# Reading substitutions in a nanobody against a DUF433 protein

The starting design is a 121-residue nanobody (VHH) with no settled placement on its target, a DUF433 domain-containing protein from a Gemmataceae bacterium. Every structure and outcome here is a computational prediction, not an assay result.

Target: MPERVEYEYLKPKRGSSYRQLCVNGRIRAEILYRKTIGLEPQSPAEVAQDYGLPIEAVLEAIHYCEHNQEVLEADRAMESASIRAHGLDRWPHAPKDYRPDP

Starting nanobody: EVQLVESGGGLVQPGGSLRLSCAASGRTDYTIVNGWFRQAPGKGRELVASILVNDGFTYYPDSVEGRFTISRDNAKRMVYLQMNSLRAEDTAVYYCAALTIDPSNRITTYWGQGTQVTVSS

Backbone model:
């Protein structure tokens, strides 16, 4: 269960099926957090600069993710199930050269 | 925004094995599915393996199931295709692919340039 913490930047995103909170209701906390770990981790300051956010928002997102791993796991499972339910793993409209317009 | 470079193709005898590699670079954090496609001369491009980034769930068509295995090494940004018990009908150019969904919900597939696999006596 997530901790009961009052967040300054993190809010639910309207219309989202994701359970995790989002910075300013827009950017999922996990997206920012994963930039600070893994293959070539960025500092919180670098992530803040890349996303045009106050560093305090990135630090809040990191703290949230570190203390709510079960929420993140549930979101990943839901996303995977949605991908399979929509057949995206089978590439139902996999055009050879499809590219979005700018 | 995603670059994919395949390697490991070559000439192999029937019953042999090859391991294809795909190096991913660029904005890979929007990728939700990695896959391998192949295209034989005069035929359309077909999916032979896919893997979900989030949980590693895999899909294979009947023609390759049990013989081909897709895997990922997230730390190295690598996608692999292990091909065993190769047959002449597996001869094709093999393409690495990445299915992405960006924050604007735009779905894009990125392709590598391909690597030739030839199975011949």
């Amino acid at each position: 269960m997530p901790e009961r913490v009052e967040y300054e930047y993190l809010k639910p995103k309207r219309g989202s099926s994701y359970r995790q909170l989002c910075v300013n209701g827009r950017i999922r906390a996990e997206i920012l957090y994963r930039k600070t770990i893994g293959l070539e981790p960025q500092s919180p300051a670098e992530v803040a600069q890349d996303y045009g956010l106050p560093i305090e928002a990135v630090l809040e997102a990191i703290h949230y993710c570190e203390h709510n791993q079960e929420v993140l796991e549930a979101d990943r499972a839901m996303e995977s199930a949605s991908i399979r339910a929509h057949g995206l793993d089978r590439w139902p409209h996999a055009p050879k050269d499809y590219r979005p317009d700018p | 925004e995603v670059q994919l470079v395949e390697s490991g193709g070559g000439l192999v005898q029937p019953g042999g094995s090859l391991r294809l590699s795909c190096a991913a670079s660029g904005r890979t954090d929007y990728t939700i599915v990695n896959g391998w496609f192949r295209q034989a001369p005069g035929k359309g491009r077909e999916l032979v393996a896919s893997i979900l980034v989030n949980d590693g769930f895999t899909y294979y068509p009947d023609s390759v199931e049990g013989r081909f295995t897709i895997s990922r090494d997230n730390a190295k940004r690598m996608v692999y295709l292990q091909m065993n018990s190769l047959r002449a009908e597996d001869t094709a150019v093999y393409y690495c692919a990445a299915l992405t969904i960006d924050p604007s919900n735009r779905i894009t597939t990125y392709w590598g340039q391909g690597t030739q696999v030839t199975v011949s006596s």

Numbering runs sequentially along each chain rather than by an antibody scheme. Each mutant is built from, and compared with, the best design so far, called the working design. Substitutions are always in the binder.

## 1. L99→T

This substitution puts a smaller, polar side chain in CDR3, where the binder's L99 has no assignable contacts. The mutant is predicted to be affinity-lowering. It also lacks a reliable placement, so contacts cannot explain the result.

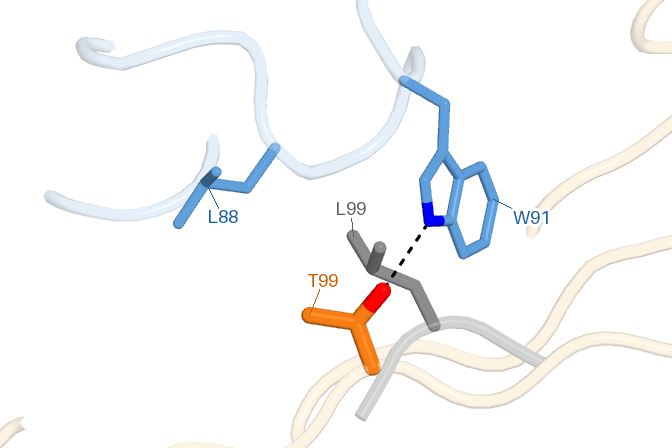
L99→T near target L88 and W91, with the old side chain gray, the new one orange and target residues blue. In every panel, a dashed line is a polar contact in that particular model; a bond that most other predictions lack is treated as absent in the text.

## 2. S50→G and D55→I

CDR2 loses a hydroxyl and trades an acid for a hydrophobic side chain, at positions with no known partners. Against the target, the pair makes for a worse predicted binder. The pose remains unresolved, and the two effects cannot be separated.

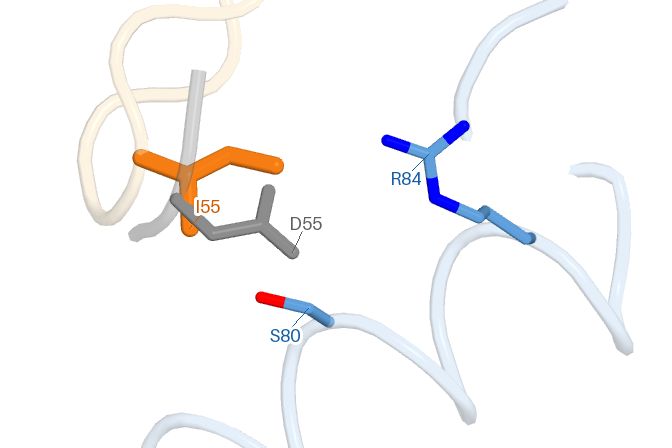
D55→I with target S80 and R84.

## 3. V33→W, L52→Q, N54→M and L99→M

These substitutions span all three CDRs, again with no established contacts to go on. The binder's predicted hold on the target loosens. No trustworthy pose emerges to suggest why, and the starting sequence remains the working design.

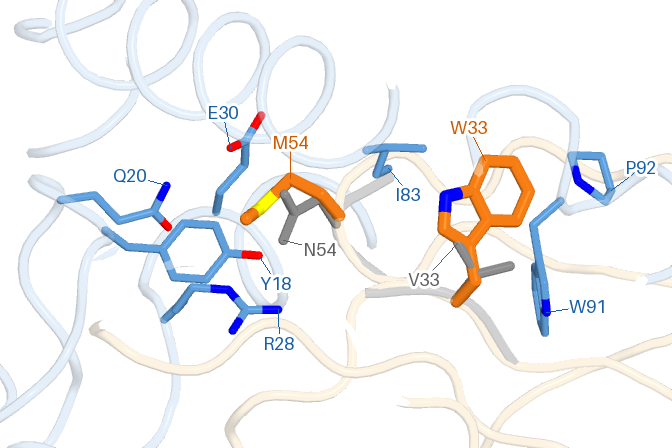
N54→M and V33→W, the old binder laid onto the new pose, with target residues including Y18, R28, I83 and W91.

## 4. F57→W

The binder's F57, in CDR2 and without a defined partner, becomes a larger aromatic. The model has this mutant binding more tightly, and it becomes the working design.

A credible pose now appears, with W57 lying against target R84 and D89. A broad indole ring suits the flat, charged end of an arginine, which may help settle the loop.

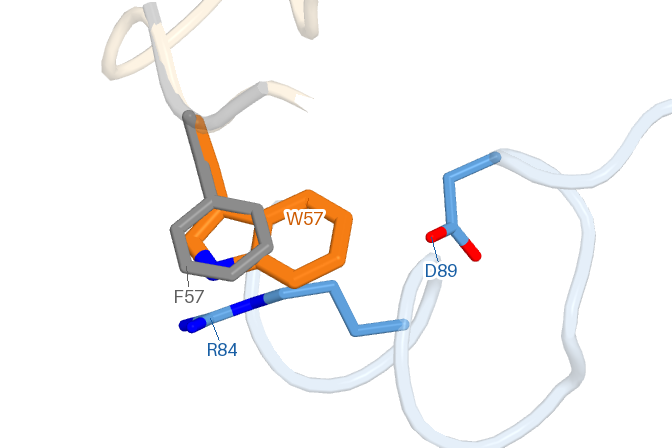
F57→W with target R84 and D89.

## 5. I32→A, N34→S, P103→W and N105→D

In CDR1, I32 rests on target I83 and N34 grazes target W91. In CDR3, P103 has no lasting contact and N105 brushes target D101. The mutant is predicted to be a better binder, and all four substitutions carry forward.

The pose shifts. A32 lightly meets target E79 and I83, and S34 still grazes target W91. W103 leans on target R26 and hydrogen-bonds through its backbone to target K13, while D105 skims target K13, S16 and Y18. Binder F37 and W111 gain packing on target A94, and binder I107 on target L88. The benefit may come from this reseating as a whole.

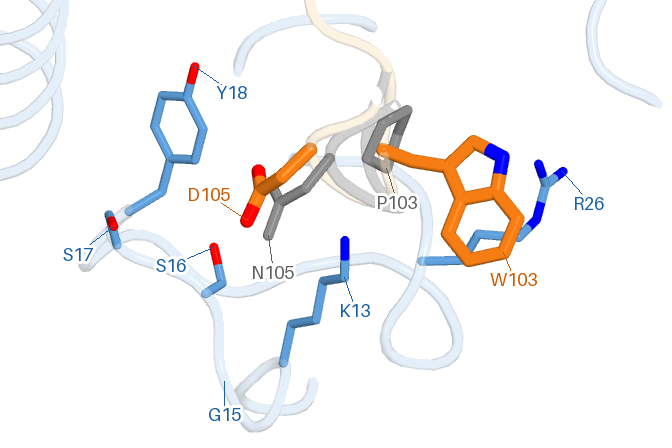
N105→D and P103→W, the old binder laid onto the new pose, with target K13, S16, Y18 and R26.

## 6. W57→Y and W103→S

Binder W57 lies against target R84, and binder W103 engages target K13 and R26. Making both smaller is predicted to be strongly affinity-enhancing, and this mutant becomes the working design.

Y57 stays against target R84. S103 packs on target R26 and hydrogen-bonds to its backbone, while its own backbone bonds to target S16. Binder I101 gains packing on target Y18 and a backbone hydrogen bond to target R28. Binder A32 settles on target E79, though binder D29 loses a hydrogen bond to target Y51. Serine plausibly lets CDR3 sit closer, but neither substitution is tested alone.

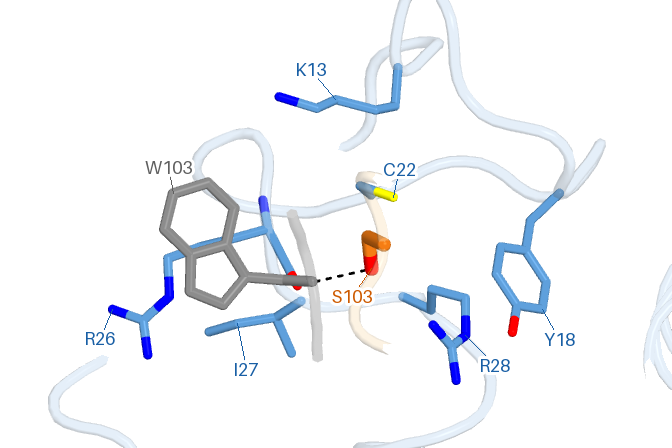
W103→S with target K13, Y18, R26 and R28.

## 7. R27→F and N54→Y

In CDR1, R27 hydrogen-bonds to the backbone of target D50 and rests on target Y51. In CDR2, N54 lies against target R76, hydrogen-bonding to its backbone and to target E79. Two aromatics here make for a worse predicted binder.

F27 finds no stable partner. Y54 bonds to target E73 instead and lies along target R76, A77 and S80. Binder R77 gains a salt bridge to target E40, but binder D29 loses its bridge to target K35. The new contacts apparently fail to repay those lost.

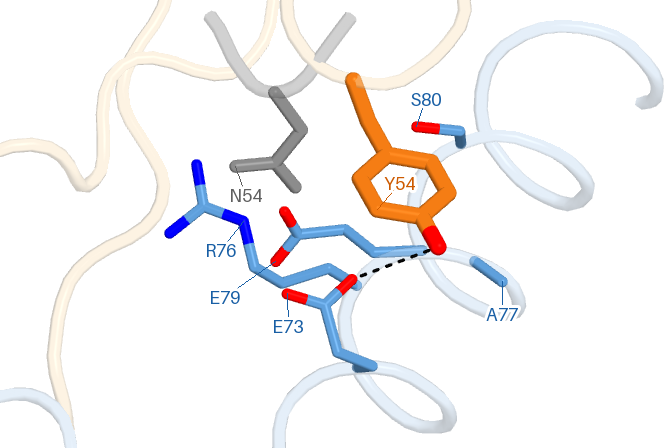
N54→Y with target E73, R76, A77, E79 and S80.

## 8. N54→Y

Here only the binder's N54, partner to target R76 and E79, changes. The predicted hold on the target loosens.

Y54 again hydrogen-bonds to target E73, packing on that residue and on target R76 and A77. Binder R27 trades its usual contacts for a salt bridge with target D50. A short amide seems to match the spacing of this helix's polar groups better than a long phenol does.

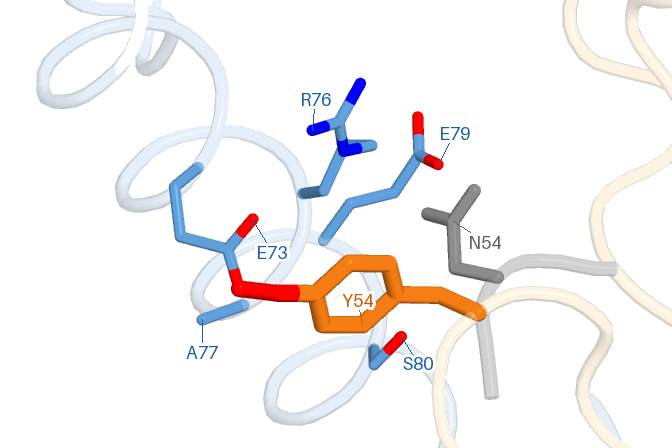
N54→Y alone, with target E73, R76 and E79.

## 9. I101→V

In CDR3, I101 packs against target Y18 and I83, and its backbone hydrogen-bonds to target R28. Valine is one carbon smaller. The model has the mutant binding far less tightly.

V101 only brushes target R28. Binder D102 also loses its backbone bond to that arginine, and binder S103 its packing on target R26. Isoleucine's extra reach probably anchors this stretch of loop, so even a conservative substitution disturbs the neighbours.

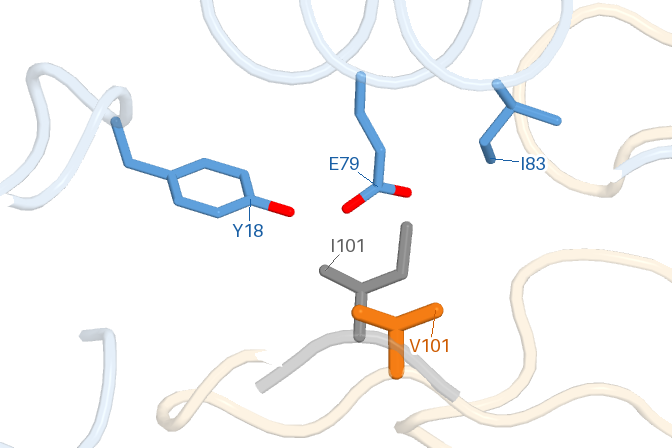
I101→V with target Y18, E79 and I83.

## 10. D29→Q and L52→F

In CDR1, D29 rests on target I31 and K35, forming a salt bridge with the lysine. In CDR2, L52 nestles among target S80, I83, R84 and D89. The mutant is predicted to be a much poorer binder.

F52 keeps the same partners, but neutral Q29 has none, and binder R27 and Y30 lose their usual contacts. Losing the charge pair may unseat CDR1, although the bulkier phenylalanine could contribute too.

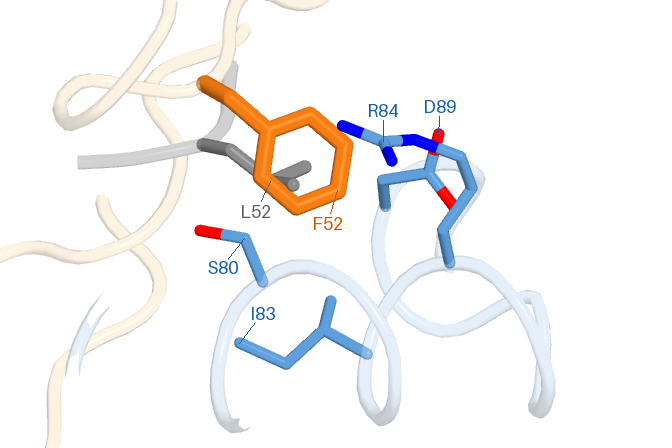
L52→F with target S80, I83, R84 and D89.

## 11. Y30→F and D105→S

Binder Y30 leans on target I31. Binder D105 sits against target S17, hydrogen-bonding to its side chain and backbone. The pair is predicted to be strongly affinity-lowering.

F30 preserves the packing, whereas S105 disengages and binder I101 loses target Y18 and R28. This suggests that aspartate helps pin CDR3, though a role for the tyrosine hydroxyl is not excluded.

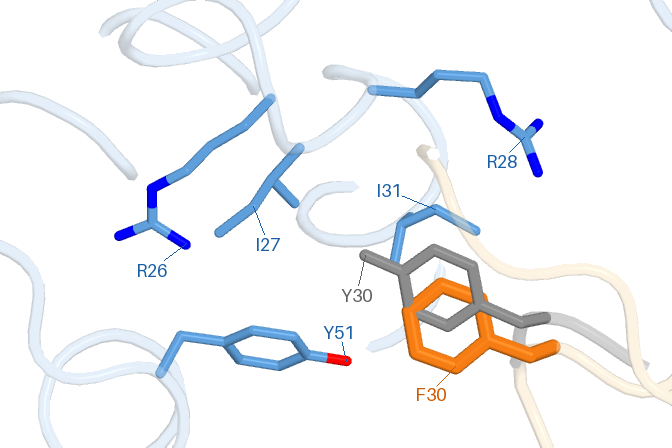
Y30→F with target R26, R28, I31 and Y51.

## 12. R27→F and I101→V

Binder R27 holds target D50 and Y51, while binder I101 engages target Y18, R28 and I83. Replacing both makes for a far worse predicted binder. No dependable pose remains, perhaps because CDR1 and CDR3 lose their footing together.

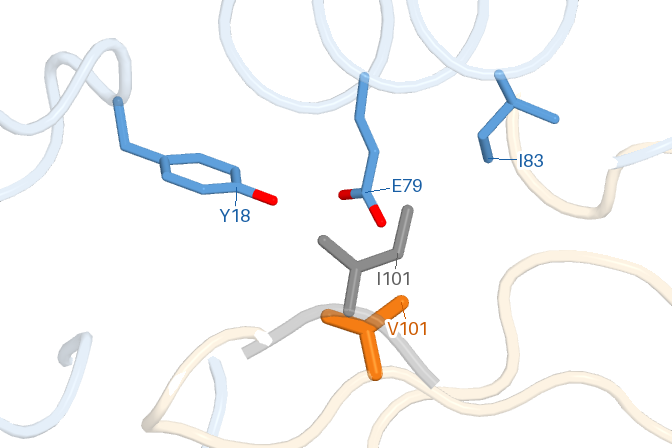
I101→V with target Y18, E79 and I83.

## 13. D29→S, Y57→W, Y59→I and S103→R

Binder D29 pairs with target K35, binder Y57 and Y59 lie on target R84 and R90 respectively, and binder S103 bonds to target S16 and R26. With these substitutions, the predicted hold loosens sharply.

The mutant cannot be placed reliably. An arginine at 103 might be repelled by target R26 and R28, but any of the four changes could matter.

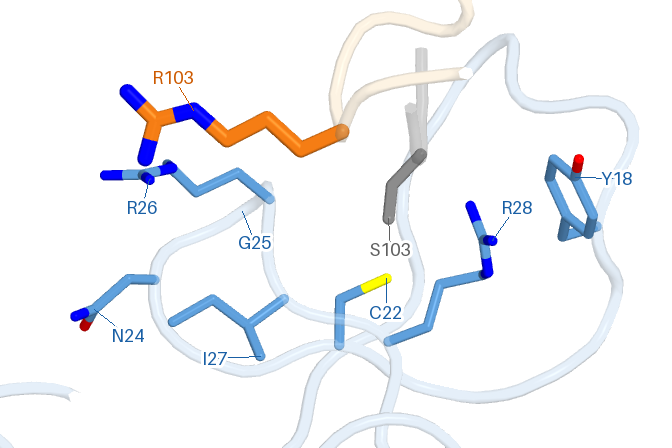
S103→R, the mutant laid onto the earlier design's pose, with target Y18, R26 and R28.

## 14. Y30→I and A98→M

Binder Y30 rests on target I31, and A98 in CDR3 just reaches target W91. The model has this mutant binding less tightly.

I30 and M98 keep those same contacts, so the immediate partners explain little. Farther off, binder A32 slips from target E79 and binder S50 from target W91, hinting at a subtle change in seating.

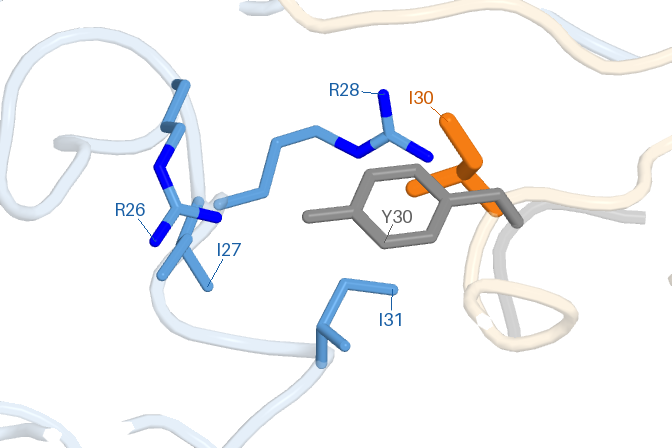
Y30→I with target R26, I27, R28 and I31.

## 15. R27→Y, A98→G, S103→D and D105→L

Binder R27 meets target D50 and Y51, and binder A98 grazes target W91. Binder S103 and D105 hydrogen-bond to target S16, S17 and R26. The mutant is predicted to be a much poorer binder.

Y27 merely brushes target D50, G98 still grazes target W91, and L105 has no steady partner. D103 forms salt bridges with target K13 and R28, yet these evidently do not make up for the hydrogen bonds and packing lost.

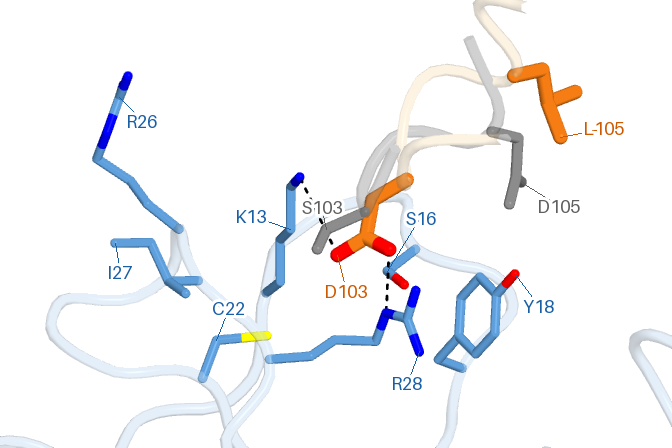
S103→D and D105→L with target K13, S16, Y18, R26 and R28.

## 16. R27→F

This time the binder's R27, which engages target D50 and Y51, changes alone. The substitution is predicted to be strongly affinity-lowering.

F27 scarcely reaches either residue, and distant binder I101 loses target Y18 and R28. Phenylalanine cannot donate arginine's hydrogen bond, which may help orient the whole binder. The penalty was milder alongside N54→Y, so these effects do not simply add.

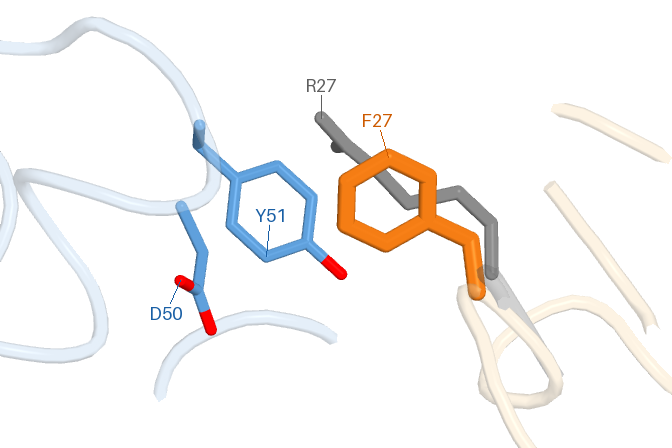
R27→F with target D50 and Y51.

## 17. Y30→F, G35→L, N54→K and S103→Q

Binder Y30 contacts target I31, and binder G35 skims target W91. Binder N54 bonds to target R76 and E79, and binder S103 to target S16 and R26. The combination makes for a far worse predicted binder.

No convincing pose survives. Three small residues grow at once, so crowding is plausible, but no single cause can be identified.

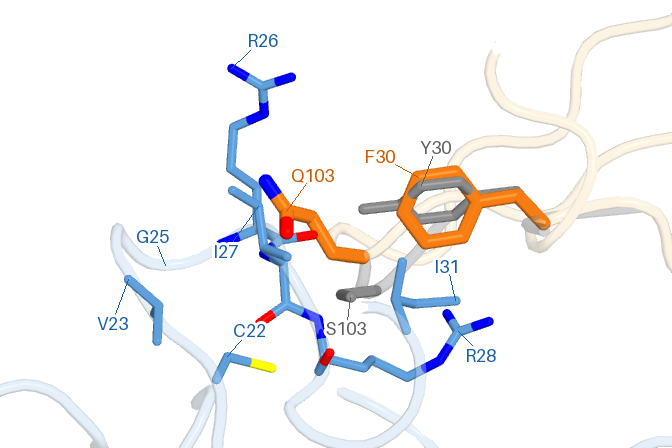
S103→Q and Y30→F, the mutant laid onto the earlier design's pose, with target R26, R28 and I31.

## 18. V33→A

In CDR1, V33 packs against target I83 and W91. With alanine there, the predicted hold loosens.

A33 loses target I83 and only grazes target W91, from which binder S50 also slips. Valine's branched side chain probably fills a hydrophobic space that a methyl group leaves open.

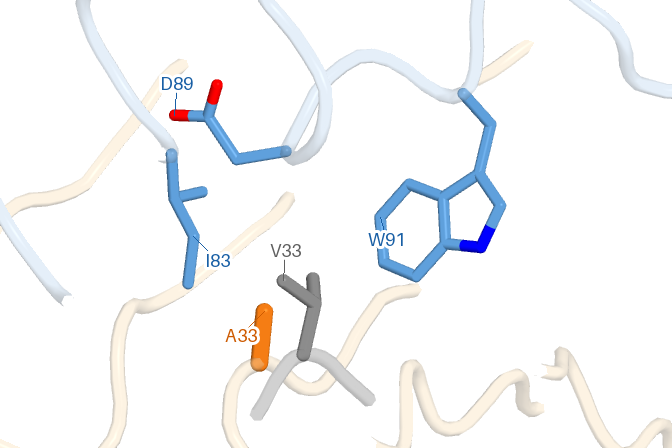
V33→A with target I83, D89 and W91.

## What this target favors

The best design is mutant 6, carrying I32→A, N34→S, F57→Y, P103→S and N105→D. It is predicted to bind far better than the start, with moderate confidence in its modelled interface.

Final nanobody: EVQLVESGGGLVQPGGSLRLSCAASGRTDYTAVSGWFRQAPGKGRELVASILVNDGYTYYPDSVEGRFTISRDNAKRMVYLQMNSLRAEDTAVYYCAALTIDSSDRITTYWGQGTQVTVSS

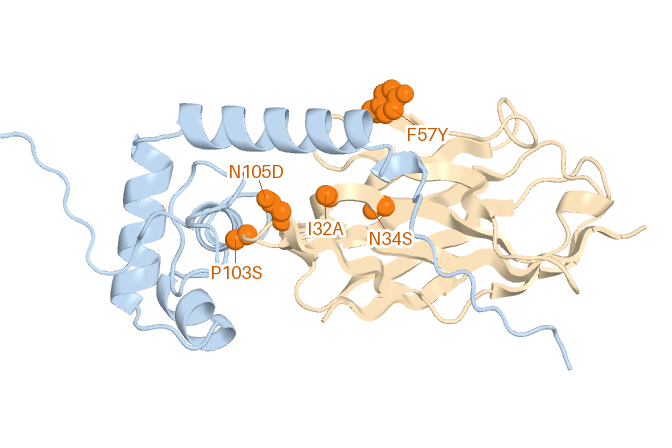
The whole final complex, with the target pale blue, the binder pale orange and side chains that differ from the start as orange spheres.

The predictions favor a hydrophobic centre, with binder V33, F37, L47 and L99 around target W91, binder L52 against target I83, and binder I101 between target Y18 and I83. Aromatics at binder positions 57 and 59 cover target R84 and R90.

Around that centre, they favor precisely placed polar groups: binder R27 at the backbone of target D50, binder D29 opposite target K35, and binder N54 beside target R76 and E79. In CDR3, a small S103 and an acidic D105 suit the backbone and hydroxyl groups around target S16, S17 and R26.

Single substitutions give the firmest evidence for keeping binder R27, V33, N54 and I101, while the other preferences rest largely on combined changes or modelled contacts. The predictions disfavor trimming the hydrophobic side chains at 33 and 101, placing aromatics at 27 or 54, and giving up established hydrogen bonds for new contacts that merely look attractive.